Researcher: An arginine sits on a strand of our target, bacterial deoxyribose-phosphate aldolase, with several side chains of a 63-residue minibinder gathered around it.

The target is: MCGRFPWRNSSIDVKVYETVQAIKDGAQEIDMVINIGKAMQKDWAYLKEEIKALADACHERGASLKVIFETDYITEEASIVKLCQICTEVEADYVKTSTGFGFVKGDDGRFSYEGATDQVLKLMKASVGPNVKIKASGGIRSLKRLLEVKEIGCHRAGATATIDMLEEAMAQLAD

The starting binder is: QPEHANYGSKEERSEAMYQEMLSALRKLRKKVIKENGGELTEKEERFFKDIKKLFPELKPFVD

How do they meet?

Modeller: The binder's tail runs past that arginine, Arg156. Its first strand pairs with the target's strand around Asp31, and its two helices lie against the target's helix around Leu166. Every structure and outcome here is a computational prediction, not a laboratory measurement. Each round mutates the parent, the best binder so far.

Researcher: The first round is H4S+A5F+Y7F. Binder His4 pairs its backbone with target Asp31, Ala5 grazes Ile30, and Tyr7 rests on Asp25 through Ala27. A colleague expects poorer binding. Do the predictions agree?

Modeller: Yes, it fares far worse, with no reliable pose. Phenylalanine may be too bulky at position 5, though the other mutations could contribute.

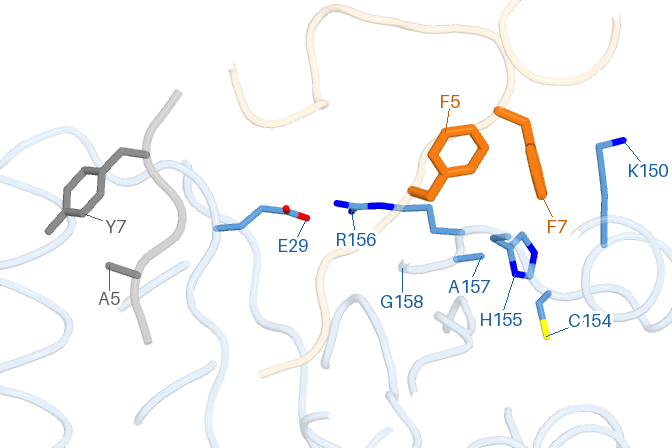
Y7F and A5F overlaid on the parent's pose near target Glu29 and Arg156, with old side chains gray, new ones orange and target residues blue. Dashes in these pictures mark polar contacts in a single prediction; the text follows the consensus of the predictions, so the two can differ.

Researcher: In Q1W+M17E+K31R, binder Gln1 brushes target Val33, Met17 brushes Ala159 and Thr162, and Lys31 forms a salt bridge with Glu167. Statement: this would impair predicted recognition. True?

Modeller: True, severely, and no trustworthy complex emerges. Arginine keeps the positive charge, so I suspect the large tryptophan or the new acid.

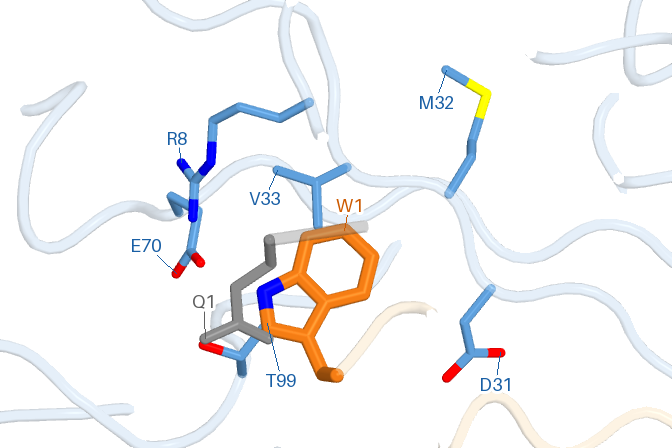
Q1W overlaid on the parent's pose near target Val33 and Glu70.

Researcher: Take E3L+A5Y+G8P. Binder Glu3 forms a salt bridge with target Lys15 and hydrogen bonds to Met32's backbone, while Ala5 grazes Ile30 and Gly8 grazes Gln28. Is the prediction stronger, weaker or unchanged?

Modeller: Much weaker, with uncertain placement. Another ring at position 5 may crowd the strand, and proline may restrict the loop after it.

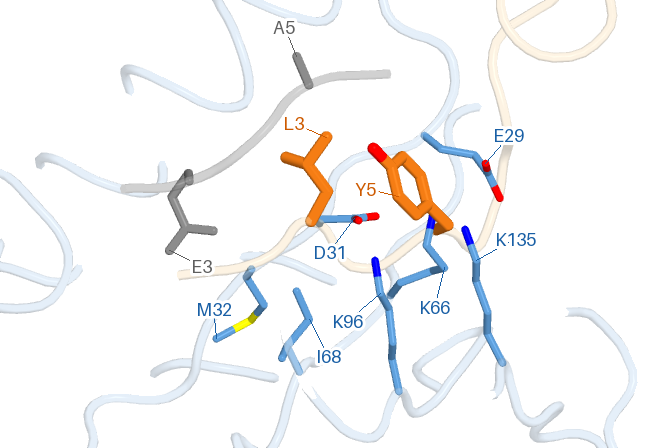
E3L and A5Y overlaid on the parent's pose near target Asp31 and Met32.

Researcher: E3K+A5G+S9A changes binder Glu3 and Ala5 again, plus Ser9, which skims target Gln28. Would it help or hurt the modelled interaction?

Modeller: Hurt, greatly, leaving no dependable pose. Lysine would put a like charge near target Lys15, and glycine tends to loosen strands.

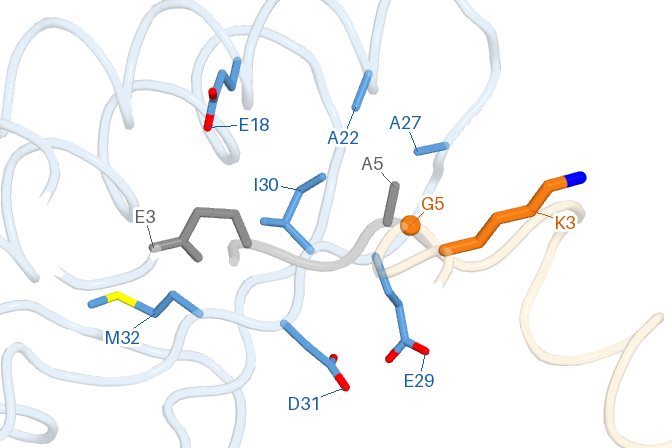
E3K and A5G overlaid on the parent's pose near target Glu18 and Ile30.

Researcher: E3R+E20D+L28G replaces binder Glu3, Glu20, which grazes target Thr162, and Leu28, which lies against Leu166, Glu167 and Met170. How well should it bind?

Modeller: Probably less well than before. Arg3 only brushes target Trp7, Asp20 has no lasting contact, and Gly28 hardly reaches Met170. Binder Lys31 also loses its salt bridge. Lost packing at both the strand and the helix plausibly explains the decline.

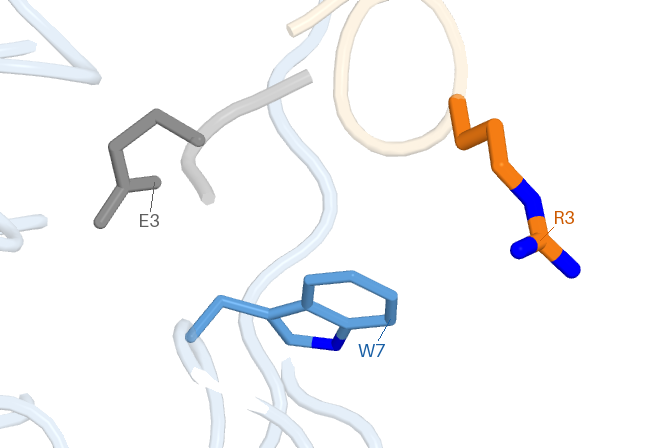
E3R near target Trp7, with the parent overlaid on the new pose.

Researcher: Consider K10F+L58I+F61E. Binder Lys10 leans on target Arg156, and Leu58 skims Leu146. Phe61 nestles among Leu146, Val149, Lys150 and Cys154 through Ala157. Is predicted binding tighter?

Modeller: No, far less tight, and the pose is unresolved. Glutamate would place a charge in a largely nonpolar pocket, which is probably costly.

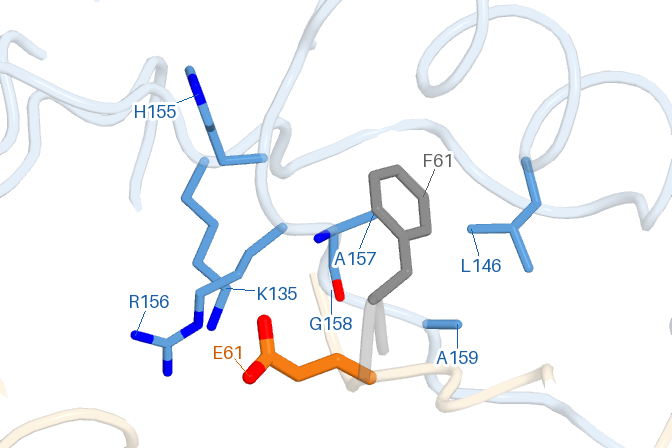
F61E overlaid on the parent's pose near target Leu146 and Arg156.

Researcher: In N6H+I51Y+F61Y, binder Asn6 hydrogen bonds with target Gln28, Glu29 and Asp31, Ile51 brushes Leu143 and Leu166, and Phe61 fills its pocket. Is my colleague right to expect poorer binding?

Modeller: Yes, the prediction is worse, without a credible pose. Histidine may not reproduce asparagine's side-chain bonds, and either tyrosine might fit badly.

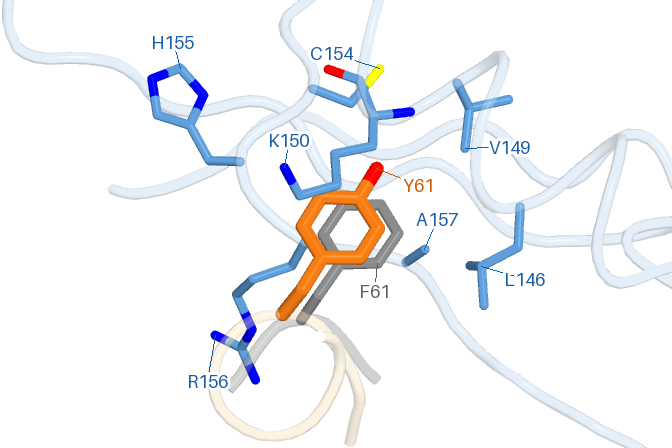
F61Y with target Leu146, Val149 and Cys154.

Researcher: Q1G+E3I+G8L alters binder Gln1, lightly touching target Val33, Glu3, paired with Lys15, and Gly8, near Gln28. Suppose I say predicted recognition would suffer. True?

Modeller: Not true; it improves, and this becomes the parent. Ile3 packs against target Lys15, Glu18, Thr19 and Ile30, while Gly1 and Leu8 make only glancing contact. Isoleucine suits strands, and its packing may outweigh the lost salt bridge. Leucine here fared badly, but alongside different mutations, so isoleucine's own share is uncertain.

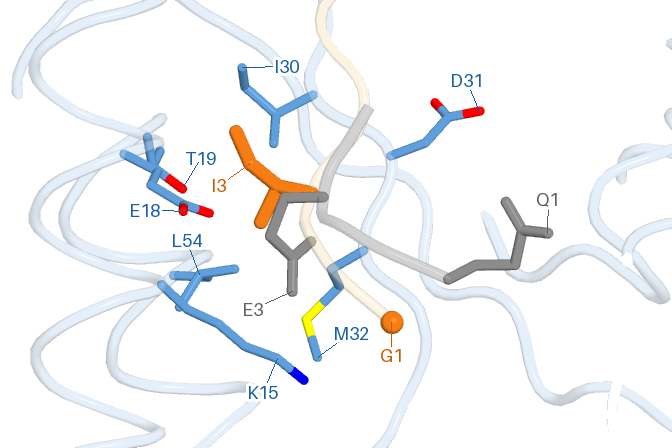
E3I and Q1G with target Lys15, Glu18, Thr19 and Ile30.

Researcher: In K10P+E42K+F55L, binder Lys10 lies against target Arg156, Glu42 has no steady partner, and Phe55 touches Leu166. Which predicted bin: stronger, weaker or no change?

Modeller: No real change, so the parent stays. Pro10 just grazes target Glu29, and Lys42 and Leu55 make no lasting contact. The lost contacts seem dispensable, although removing the repulsion with Arg156 could offset a cost.

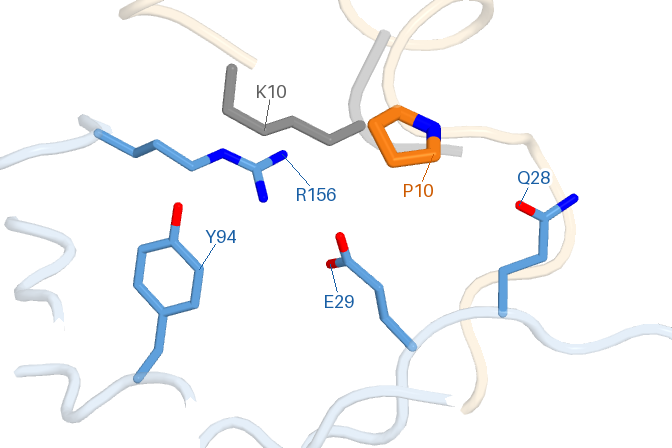
K10P with target Glu29 and Arg156.

Researcher: N6L+L8Q+F61V changes binder Asn6, bonded to the target's strand, Leu8, brushing Gln28, and Phe61 in its pocket. Would that help or hurt in the predictions?

Modeller: Hurt, by a wide margin, with no convincing placement. Leucine's side chain cannot hydrogen bond, and valine probably underfills the pocket.

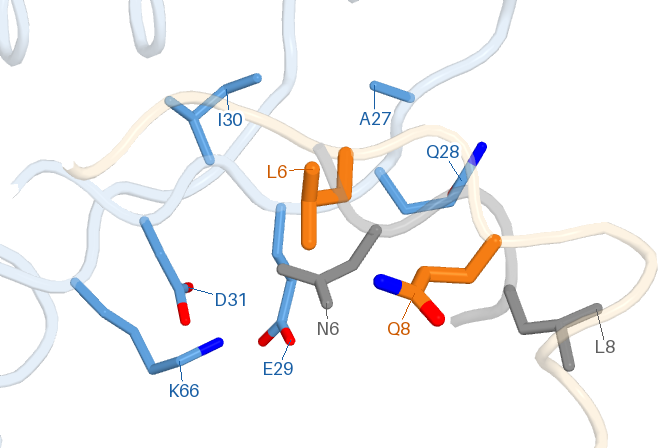
N6L and L8Q overlaid on the parent's pose near target Glu29 and Asp31.

Researcher: With S14H+M17Y+F55L, binder Ser14 has no steady partner, Met17 now rests on target Thr160 and Ala161, and Phe55 touches Leu166. What binding do you expect afterwards?

Modeller: Probably better than before, and all three carry forward. His14 packs on target Arg156 and Tyr17 on Ala159 and Thr162, while binder Met21 picks up Leu166. Leu55 has no steady contact and also appeared in the neutral round, so the two new rings, covering more surface, are the likelier cause.

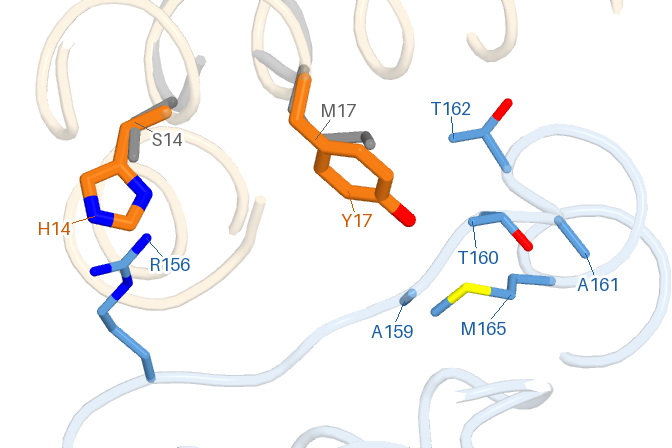
M17Y and S14H with target Arg156, Ala159 and Thr162.

Researcher: Y7F+F48L+F61N involves binder Tyr7 on the target's Asp25 loop, Phe48 on Met170, and Phe61 in its pocket. Is it computed to bind more tightly than the parent?

Modeller: No, much less tightly, and no pose is dependable. Small, polar asparagine seems a poor substitute for the ring, though the other two changes may matter.

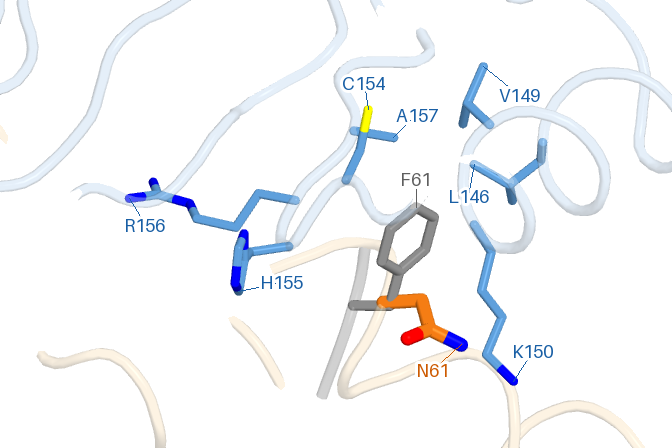
F61N with target Leu146, Val149 and Cys154.

Researcher: In G1W+I3Q+V62D, binder Gly1 skims target Val33, Ile3 packs on Lys15, Glu18, Ile30 and Met32, and Val62 touches Leu146. My colleague expects poorer binding. Your opinion?

Modeller: The prediction agrees emphatically, and offers no reliable complex. Two nonpolar contact residues turn polar, which probably costs packing, and tryptophan may be awkward at the terminus.

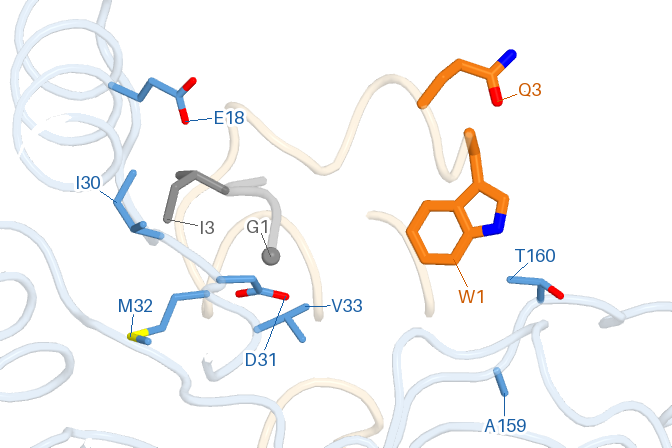
I3Q and G1W overlaid on the parent's pose near target Ile30, Met32 and Val33.

Researcher: G1E+L28V+V62I changes binder Gly1, grazing target Lys15, Leu28, against Leu166 and Glu167, and Val62, against Leu146. True or false: predicted recognition is impaired?

Modeller: True, it is worse. Yet Glu1 packs on target Lys15, and Val28 and Ile62 keep the same partners, so the contacts don't explain it. Valine's poorer suitability for helices is one possibility.

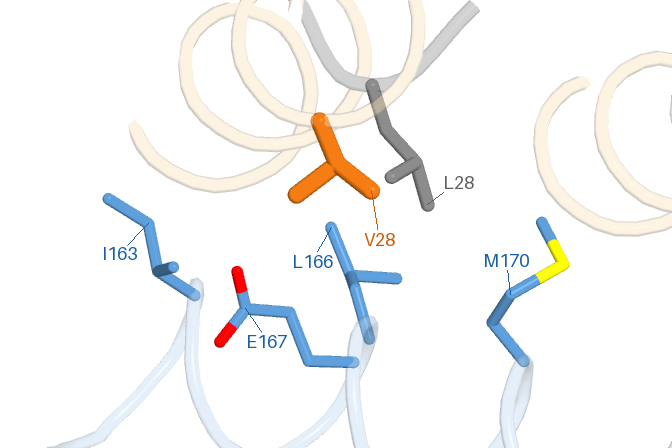
L28V with target Leu166 and Glu167.

Researcher: For A5I+K10R+F61L, binder Ala5 brushes target Ala22, Lys10 leans on Arg156, and Phe61 occupies its pocket. Stronger, weaker or unchanged, as modelled?

Modeller: Far weaker. Leu61 keeps its backbone bond to target Ala157 but no longer packs on Val149 or Cys154. Arg10 sits against the like-charged Arg156. Ile5 gains packing on Ala22, while binder Ile3 and Asn6 each lose a contact. An underfilled pocket and a disturbed strand could both contribute.

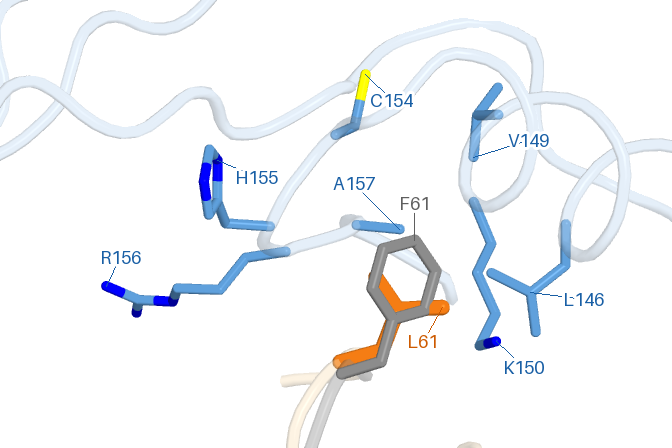
F61L with target Val149, Cys154 and Arg156.

Researcher: In E20S+P56K+K59R, binder Glu20 now rests on target Thr162, while Pro56 and Lys59 have no steady partners. Would this help or hurt the predicted interaction?

Modeller: Help, and all three are kept. Ser20 only grazes target Ala161, and Lys56 and Arg59 make no lasting contact. Binder Tyr17 shifts from Thr162 to Thr160 and Ala161, and Met21 also reaches Ala161. Perhaps serine lets the helix settle differently, or losing proline steadies the second helix, but the contacts leave the cause open.

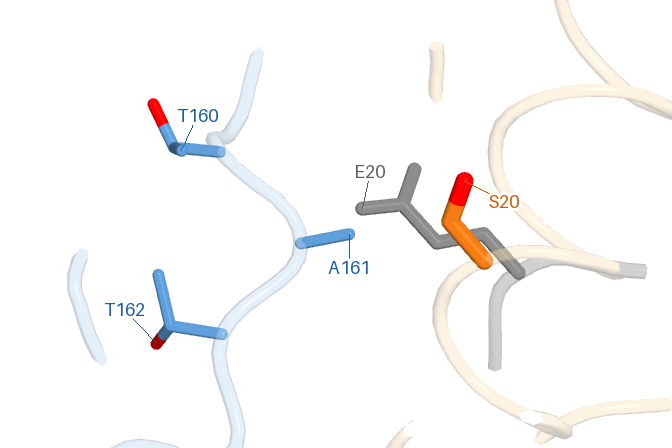
E20S with target Thr160, Ala161 and Thr162.

Researcher: Which design is best overall?

Modeller: That one, predicted to be far better than the start, with a confident interface. It carries Q1G+E3I+G8L+S14H+M17Y+E20S+F55L+P56K+K59R.

Its sequence is: GPIHANYLSKEERHEAYYQSMLSALRKLRKKVIKENGGELTEKEERFFKDIKKLLKELRPFVD

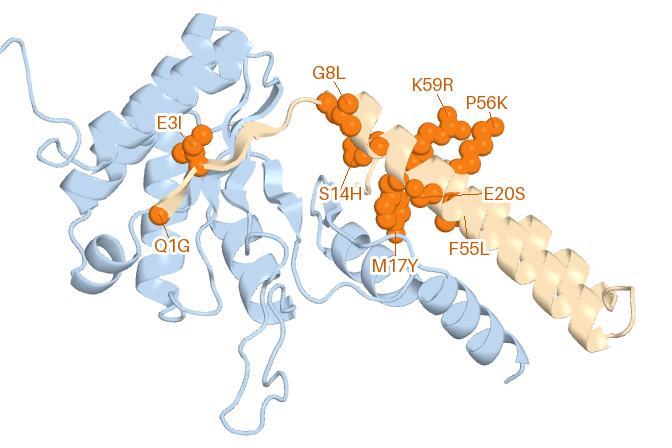
The whole final complex, with the target pale blue, the binder pale orange and side chains changed from the start as orange spheres.

Researcher: So what does this target want from a binder?

Modeller: The predictions favor a paired strand, a nonpolar helical face and an anchored tail. Because mutations came in groups, each preference is an inference.

On the binder's strand, they favor glycine at position 1, isoleucine at 3 against target Ile30 and Met32, alanine at 5, and Asn6 hydrogen bonding to Glu29 and Asp31, followed by Tyr7. In its first helix, they favor rings at 14 and 17, against target Arg156 and the Ala159 loop. Binder Met21, Leu25, Leu28, Phe47 and Phe48 cover the target's nonpolar stretch around Leu166 and Met170, with Lys31 bridging to Glu167. In the tail, they favor phenylalanine at 61, where every replacement appeared in a poorer design, followed by Val62 and by Asp63, which pairs with target Lys135 and Arg156.

They argue against tryptophan at binder position 1, polar or positive side chains at 3, bulk or glycine at 5, shrinking Leu28, and replacing Asn6 or Phe61.